The target is a DUF7344 domain-containing protein from Halopelagius.

Target sequence: MAAKEGGNWFDGAFGDYFAVLGEEHRDAVVEILADEGSSVGLSELAERVAAETRGVSLDGLPASDVERVELSLHHNHLPKLDEAGVVAYASGEKHVAPTDDTEAADDLVGSDHPFSTV

Starting antibody Fv, numbered sequentially along each chain: VH: QVQLVESGPGLVQPSQSLSITCTVSGFSLSRSHIHWVRQSPGKGLEWLGVIWRSGKTYYNAAFISRLSITKDNSKSQVFFKMNSLQPNDTAVYYCDRESRILFASVYWGQGTLVTVSA VL: DVLMTQSPLSLPVSLGDQASISCRSSQTLVNSYGNYFFEWYLQKPGQSPKLLIYKVSKQLYGVPDRFSGSGSGTDFTLKISRVEAEDLGVYYCFQRIKGSATFGGGTKLEIK

This is the structural model for those sequences.
């Protein structure tokens, strides 16, 4: 029940984050943009997302795999993240920027992964 | 390109402390969870502990009384310290980065052999 | 603490054989969201462990289709449909949900 500005966390922003987080590509986008802190071109973002979701370095990826990720980012994942306010996607210019909500969303990446030790 | 490199003393006398440094590159340590694992001839792989992105630590209960994991985000280094070594602590020691996307240990260092003389 | 018991400890095979490795936990490994964080690793001599299977049954990118993981609750299995020379080594199961995270004791896949 943490609200930053009058209950936003549970009344809307939290629900919006759950609608878009928990999917590997969208989680990777959020992680990458939170770490970068500035705008990233779609092609570069696709390379980094493909590497993160596959757990390999970029030079281990066929160009066709990166192209497939780029298409899914452009047509599906980035529009969803943009609609939720988690990123800002300039689809005509093919650049993606963090928003004021990107860092809060990154804090929730992997939140359903309860790691506990005794 | 994600990389982790362990640097340790090689040979340790019984009852002394072990210090190993894991130096990371190609990712932000401040946003990462780093695990420590060792491999000994008698026991195979053993999970030792983790330092969470927040700096919070979790330890294997068998080691908690003599193990300390810390980090310096500005140096991209994680520090492993274990006290009161005995010959059965002879092992290869690894650091690994958990993928926050896959929830698994994808990126491993090459390991460093630590021998505790008899 | 969760015990992770692998069987067999040693699995001698001929190349081309099917291999099956079992891992049993002392406690159910599902979290409160219905998810399992259970993995299989292969370690070849002189190398770091390599992730093969995560979340019980998901193959890491680049892992051959002949590797498959299955299971739920306390019982988990790794199958290799046709063993190749590059598959030889020690296989470890791993849980990261209950108590301290835990490896199994290992299963050595080796030539007869």
């Amino acid at each position: 029940m943490a609200a930053k500005e009058g209950g936003n966390w549970f009344d809307g922003a939290f629900g919006d984050y759950f609608a878009v987080l928990g999917e590997e590509h969208r989680d990777a986008v959020v992680e990458i943009l939170a770490d970068e802190g500035s705008s990233v071109g779609l092609s570069e973002l696709a390379e980094r997302v493909a590497a993160e979701t596959r757990g390999v370095s970029l030079d281990g990826l066929p160009a066709s795999d990166v192209e497939r990720v780029e298409l899914s980012l452009h047509h599906n994942h980035l529009p969803k993240l943009d609609e939720a306010g988690v990123v800002a996607y300039a689809s005509g210019e093919k650049h993606v920027a963090p928003t004021d909500d990107t860092e809060a969303a990154d804090d929730l990446v992997g939140s359903d992964h309860p790691f506990s030790t005794v | 390109q994600v990389q982790l490199v362990e640097s340790g003393p090689g040979l340790v006398q019984p009852s002394q402390s072990l210090s190993i440094t894991c130096t990371v590159s190609g990712f932000s340590l401040s946003r990462s969870h780093i695990h420590w694992v060792r491999q000994s001839p008698g026991k195979g792989l053993e999970w030792l502990g983790v330092i969470w992105r927040s700096g919070k630590t979790y330890y294997n209960a068998a080691f908690i009384s003599r193990l300390s994991i810390t980090k310096d985000n500005s140096k991209s280094q994680v520090f492993f310290k274990m006290n009161s070594l005995q010959p059965n602590d002879t092992a290869v020691y690894y650091c690994d980065r958990e993928s926050r996307i896959l929830f698994a240990s994808v990126y491993w260092g090459q390991g460093t052999l630590v021998t505790v003389s008899a | 603490d969760v015990l992770m018991t692998q069987s067999p400890l040693s699995l001698p095979v001929s190349l081309g054989d099917q291999a099956s490795i079992s891992c049993r936990s002392s406690q159910t490994l599902v979290n409160s969201y219905g998810n399992y964080f259970f993995e299989w690793y292969l370690q070849k001599p002189g190398q770091s462990p390599k992730l093969l299977i995560y979340k019980v049954s998901k193959q890491l990118y680049g892992v051959p289709d002949r590797f498959s993981g299955s299971g739920s609750g306390t019982d988990f299995t790794l199958k290799i449909s046709r063993v190749e020379a590059e598959d030889l080594g020690v296989y470890y199961c791993f849980q990261r949900i209950k108590g301290s995270a835990t490896f199994g004791g290992g299963t050595k896949l080796e030539i007869k």

All structures and effects described here come from computation, not from experiment.

What happens with heavy-chain R100H in CDR-H3 and light-chain Y61P in CDR-L2?

Prediction: Binding is greatly reduced, and the starting design remains the parent sequence. In the parent, heavy-chain Arg100 forms salt bridges with target Glu31 and Asp106, while light-chain Tyr61 rests on target Arg54, Val56 and Leu61 and hydrogen-bonds to Asp65. Histidine is shorter and mostly uncharged, and proline has no hydroxyl, so either could be responsible. The variant cannot be placed reliably on the target.

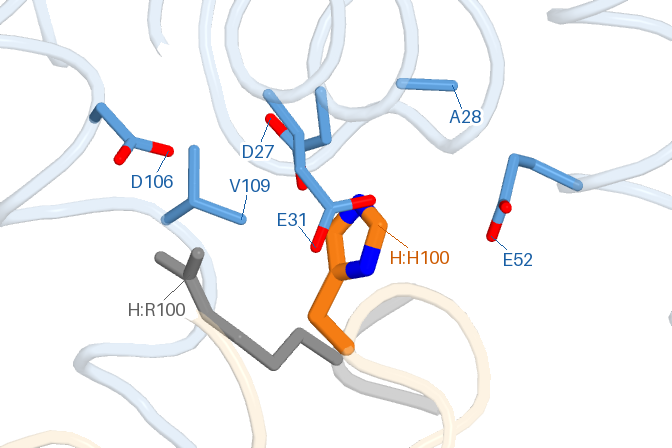
Heavy-chain R100H laid onto the parent's pose near target Glu31 and Asp106, with the old side chain gray, the new one orange and target residues blue. The close-ups each come from a single predicted structure, whose polar contacts are dashed; the discussion ignores those that don't recur across predictions.

How do heavy-chain L102E and light-chain Y33H, Y54R and L60Q fare together?

Prediction: The variant is expected to be a far weaker binder and is set aside. Light-chain Tyr33 in CDR-L1 lies against target Asp112, but the other replaced residues only graze the target. A glutamate at heavy-chain 102 might be repelled by target Glu24 and Glu52, though without a dependable model this is conjecture.

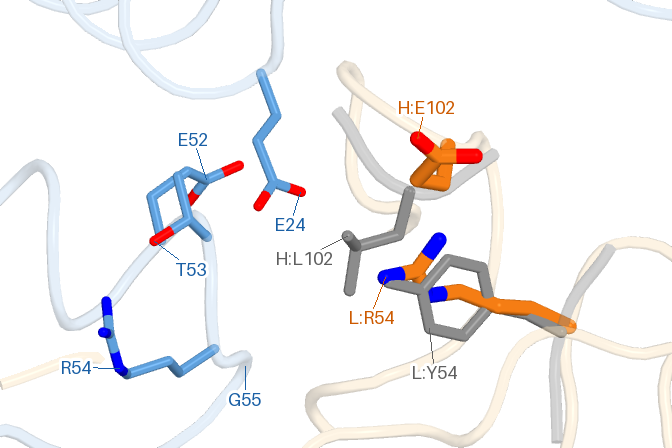
Heavy-chain L102E and light-chain Y54R near target Glu24 and Glu52 to Gly55.

What about heavy-chain R53K in CDR-H2 with light-chain G99H in CDR-L3?

Prediction: Binding is essentially unchanged, and the parent stays. Heavy-chain Arg53 pairs with target Asp106 and Asp107, whereas lysine reaches only Asp107. Light-chain His99 gains contact with target Phe115 as heavy-chain Trp47 loses it, so gains and losses may cancel.

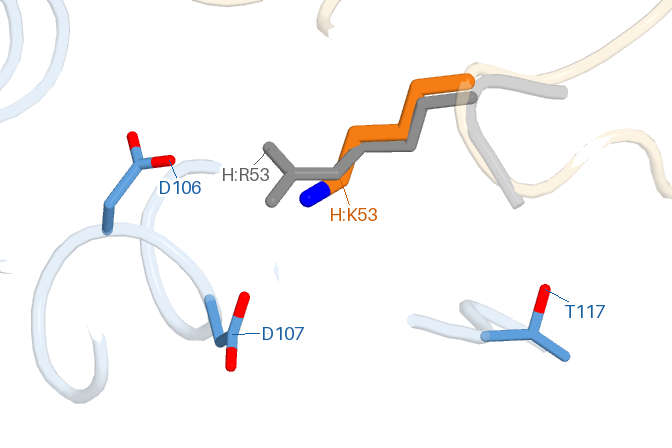
Heavy-chain R53K with target Asp106, Asp107 and Thr117.

What follows from heavy-chain Y58Q in CDR-H2 and L102W in CDR-H3?

Prediction: A large loss, with no trustworthy binding geometry, so neither is kept. Glutamine removes a ring that leans on target Phe115. Tryptophan adds bulk where leucine only brushes target Glu24 and Glu52 to Gly55, and may not fit.

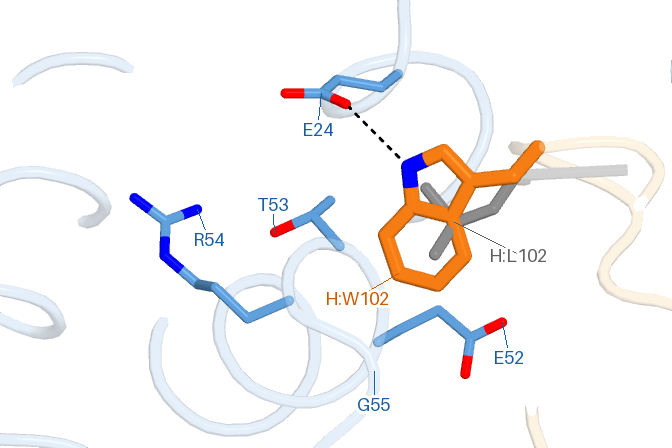
Heavy-chain L102W near target Glu24 and Glu52 to Gly55.

What is the effect of heavy-chain F103G in CDR-H3 with light-chain G99H and S100T in CDR-L3?

Prediction: Binding is improved, and this variant becomes the parent sequence. Heavy-chain Phe103 gives up its packing on target Gly110 and His113, neither light-chain replacement makes a steady contact, and heavy-chain Trp47, Trp52 and Tyr58 lose their packing on target Phe115. New hydrogen bonds join heavy-chain Arg53 to the target Asp106 backbone and light-chain Tyr54 to target Glu24. The contacts do not readily explain the gain, though glycine may let CDR-H3 settle differently.

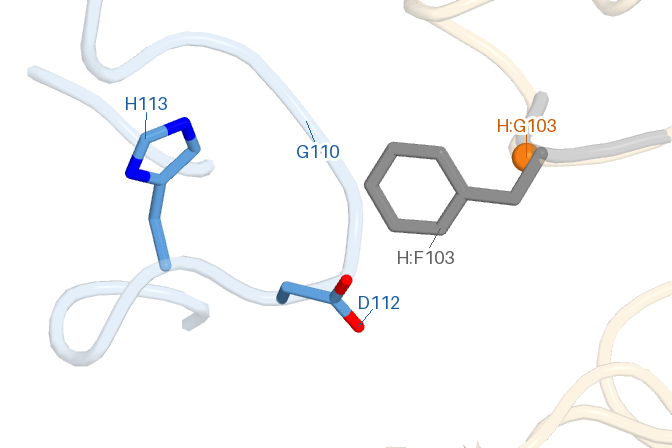
Heavy-chain F103G with target Gly110, Asp112 and His113.

How does the new parent respond to heavy-chain R53S, I101V and Y107F plus light-chain N31D?

Prediction: The set is harmless but no advance, and is not adopted. Heavy-chain Ser53 loses arginine's salt bridges to target Asp106 and Asp107, suggesting they are dispensable in this combination. In CDR-H3, Val101 keeps isoleucine's packing on target Glu24, Asp27 and Ala28, and Phe107 trades a hydrogen bond to the target Val56 backbone for packing on that residue. Light-chain 31 has no steady contact before or after.

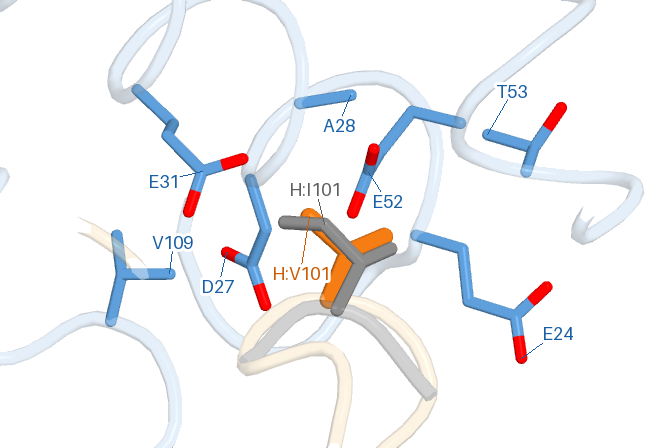
Heavy-chain I101V among target Glu24, Asp27, Ala28, Glu52 and Thr53.

What do light-chain K58Y and Y61P, both in CDR-L2, do?

Prediction: They are very harmful and are dropped. Light-chain Lys58 scarcely reaches target Glu24, whereas Tyr61 sits on target Arg54, Val56 and Leu61 and bonds to Asp65. Both variants with Y61P lack a reliable model, which casts suspicion on losing the ring or constraining the backbone, although the change never appears alone.

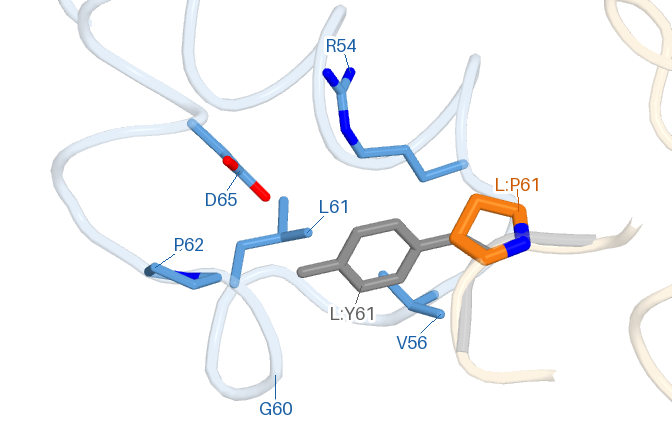
Light-chain Y61P laid onto the parent's pose near target Arg54, Val56, Leu61 and Asp65.

Where do heavy-chain S99N in CDR-H3 and light-chain R96A in CDR-L3 lead?

Prediction: To a gain, and both enter the parent sequence. Heavy-chain Ser99 hardly meets target Glu52, but the longer asparagine hydrogen-bonds to its backbone. Light-chain Arg96 has no steady contact, whereas alanine nestles against target Pro114. Heavy-chain His35, Trp47 and Val50 also close around target Phe115, so removing a bulky charged side chain may help this loop seat itself. Either change could account for the gain.

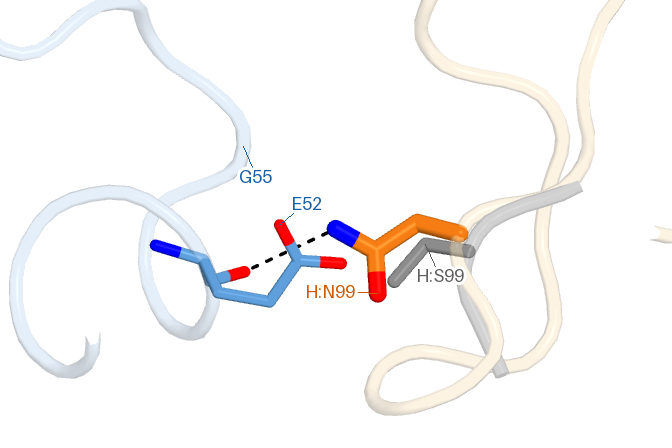
Heavy-chain S99N with target Glu52 and Gly55.

What comes of heavy-chain H33N, K56V and Y58F with light-chain Y33F?

Prediction: A stronger binder is expected, and all four are carried forward. In CDR-H2, Phe58 loses tyrosine's hydrogen bond to the target Phe115 backbone but keeps the ring packing and extends it to target Thr117, which Val56, like the lysine before it, only skims. Heavy-chain 33 stays without a steady contact, and light-chain Phe33 rests on target Asp112 as tyrosine does. Light-chain Ala101 joins the residues around target Phe115. Closer nonpolar packing is a plausible reason, but no change is isolated.

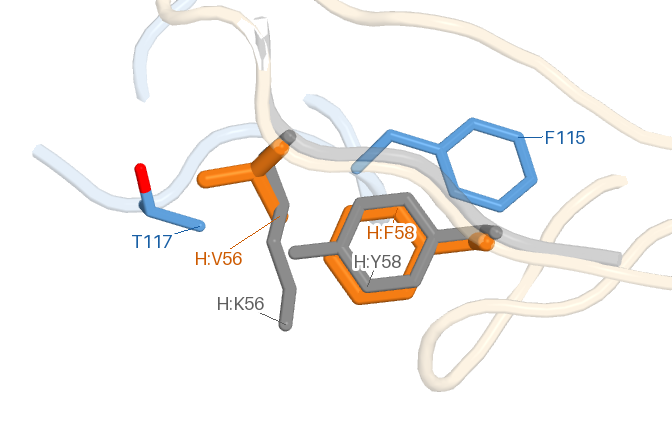
Heavy-chain Y58F and K56V with target Phe115 and Thr117.

What results from heavy-chain R100V and G103P with light-chain Y54W and A101R?

Prediction: Binding falls sharply, no credible complex emerges, and the parent is retained. Valine cannot replace heavy-chain Arg100's salt bridges to target Glu31 and Asp106. Proline restricts the backbone where heavy-chain Gly103 now hydrogen-bonds to target His113. In the light chain, tryptophan removes the framework hydroxyl that can bond to target Glu24, and arginine brings bulk and charge where alanine touches target Phe115. Any of these could contribute.

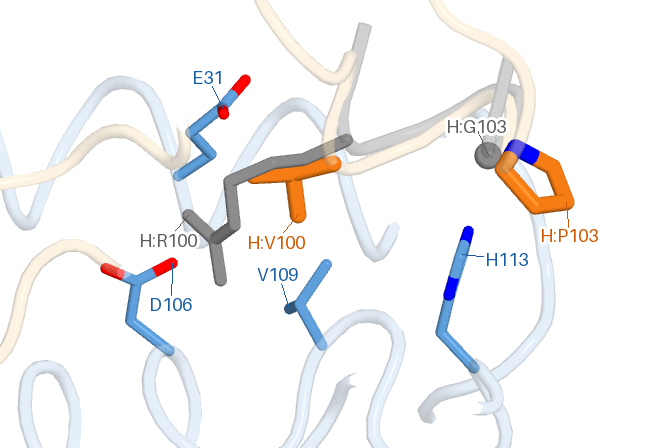
Heavy-chain R100V and G103P laid onto the parent's pose near target Glu31, Asp106, Val109 and His113.

How about heavy-chain W52Q, R53Y and N99Y with light-chain F37Y?

Prediction: This much weaker binder, as modelled, is not taken further. Heavy-chain Trp52 in CDR-H2 covers target His113, Phe115 and Ser116, while glutamine offers only a hydrogen bond to the Phe115 backbone. Heavy-chain Tyr53 forfeits arginine's salt bridges, and Tyr99 swaps the bond to the target Glu52 backbone for packing. Light-chain Tyr37 bonds to target Asp112 but leaves His113. Heavy-chain Arg31 also loses target Glu103 and Asp106 and approaches the like-charged target Arg48. Since R53S is tolerated in an earlier combination, losing Arg53 is probably not the whole explanation.

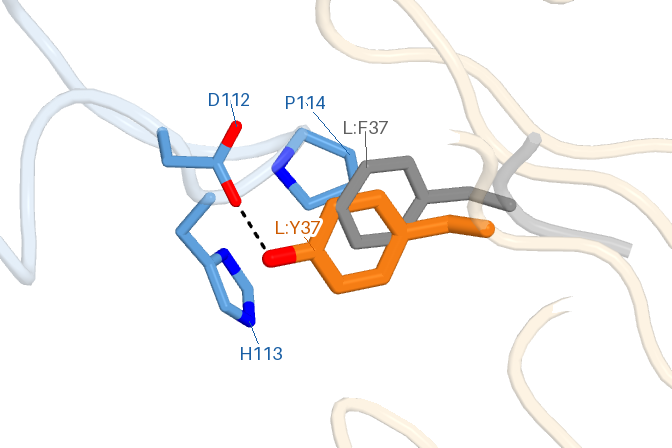
Light-chain F37Y with target Asp112, His113 and Pro114.

What do heavy-chain G103F and Y107F bring to CDR-H3?

Prediction: Binding is reduced, so the parent stands. Heavy-chain Phe103 packs on target Gly110 and His113 again, in place of glycine's backbone bond to His113, and the ring at 107 shifts from target Gly55 to Val56. Y107F belongs to an earlier neutral variant and F103G to an improved one, so position 103 is the likelier cause. More side-chain contact need not mean a better fit.

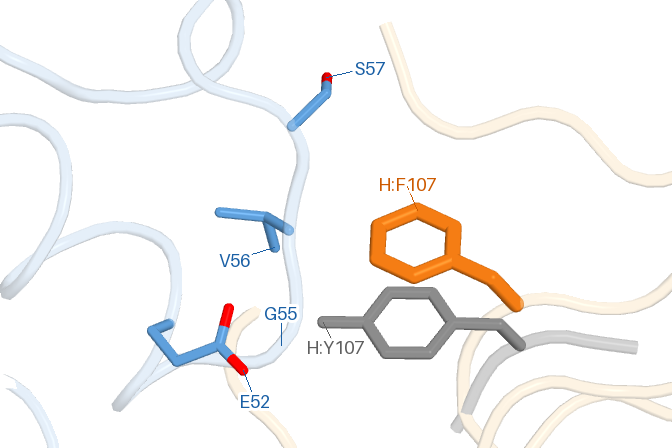
Heavy-chain Y107F near target Gly55, Val56 and Ser57.

What if CDR-H3 carries heavy-chain R97N, R100Y and Y107R?

Prediction: The loss is large, and none is retained. Heavy-chain Asn97 drops the salt bridge to target Glu52. Tyr100 merely leans on target Glu31, without arginine's salt bridges or its hydrogen bonds to the target Asp106 and Val109 backbone. The new Arg107 leaves target Gly55 and finds no steady partner, suggesting that positive charge helps only where it meets an acid.

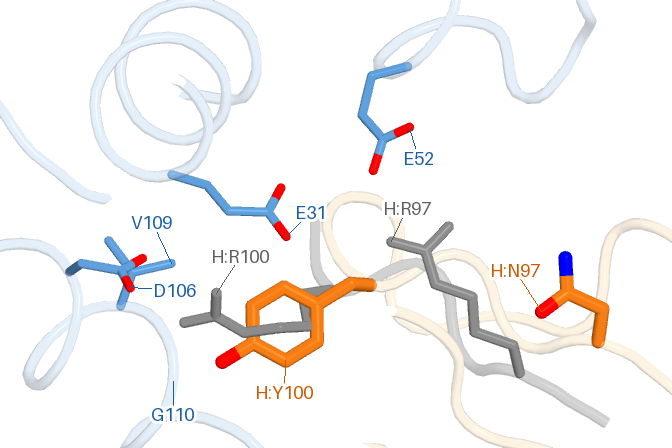
Heavy-chain R100Y and R97N near target Glu31, Glu52, Asp106 and Val109.

Do light-chain F33Y in CDR-L1 and I97F and T100S in CDR-L3 make a difference?

Prediction: Binding is about the same, and the parent is kept. Either ring at light-chain 33 lies on target Asp112, while positions 97 and 100 remain at the fringe of target Pro114 and Phe115. These positions appear permissive.

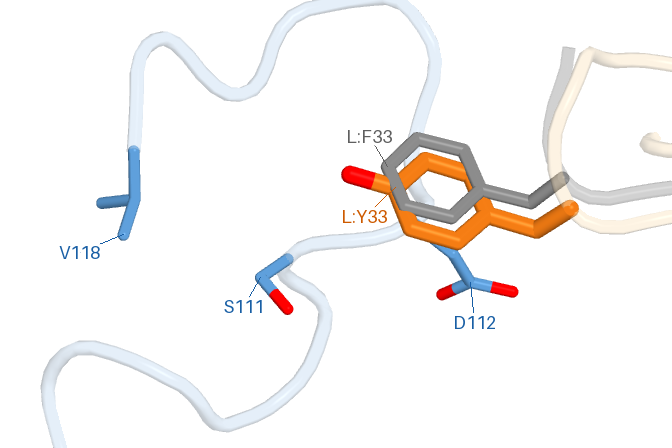
Light-chain F33Y with target Ser111, Asp112 and Val118.

The best design combines heavy-chain H33N, K56V, Y58F, S99N and F103G with light-chain Y33F, R96A, G99H and S100T. Its interface is modelled with confidence, and its predicted binding is much stronger than at the start.

Final sequence: VH: QVQLVESGPGLVQPSQSLSITCTVSGFSLSRSNIHWVRQSPGKGLEWLGVIWRSGVTFYNAAFISRLSITKDNSKSQVFFKMNSLQPNDTAVYYCDRENRILGASVYWGQGTLVTVSA VL: DVLMTQSPLSLPVSLGDQASISCRSSQTLVNSFGNYFFEWYLQKPGQSPKLLIYKVSKQLYGVPDRFSGSGSGTDFTLKISRVEAEDLGVYYCFQAIKHTATFGGGTKLEIK

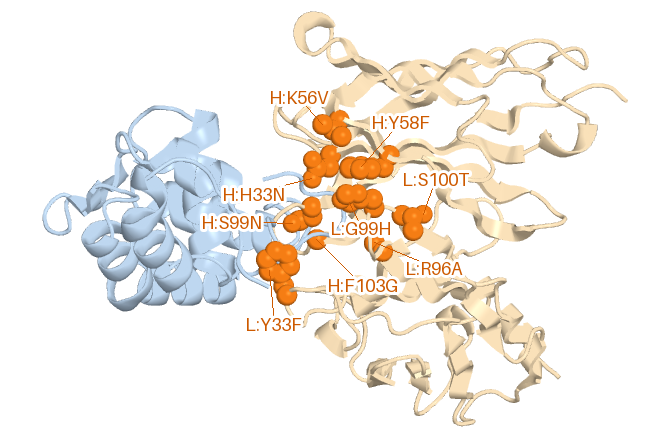
The final complex, with the target pale blue, the binder pale orange and side chains that differ from the start as orange spheres.

Against this target, the predictions favor arginines placed at its acidic helices: heavy-chain Arg100 at Glu31 and Asp106, Arg97 at Glu52, and Arg31 at Asp35, Glu103 and Asp106. Heavy-chain Arg53 seems more replaceable.

They also favor enclosing the target's His113 to Phe115 loop with rings (heavy-chain Trp47, Trp52 and Phe58, light-chain Phe37) and small side chains (light-chain Ala96 and Ala101). Heavy-chain Gly103 and Asn99 supply hydrogen bonds involving backbone atoms, and light-chain Tyr61 offers both ring and hydroxyl to target Arg54, Val56, Leu61 and Asp65.

The predictions disfavor replacing heavy-chain Arg100, proline at light-chain 61, phenylalanine or proline at heavy-chain 103, glutamate or tryptophan at heavy-chain 102, and glutamine in place of the rings at heavy-chain 52 and 58. Every variant combines several changes, so each preference remains an inference.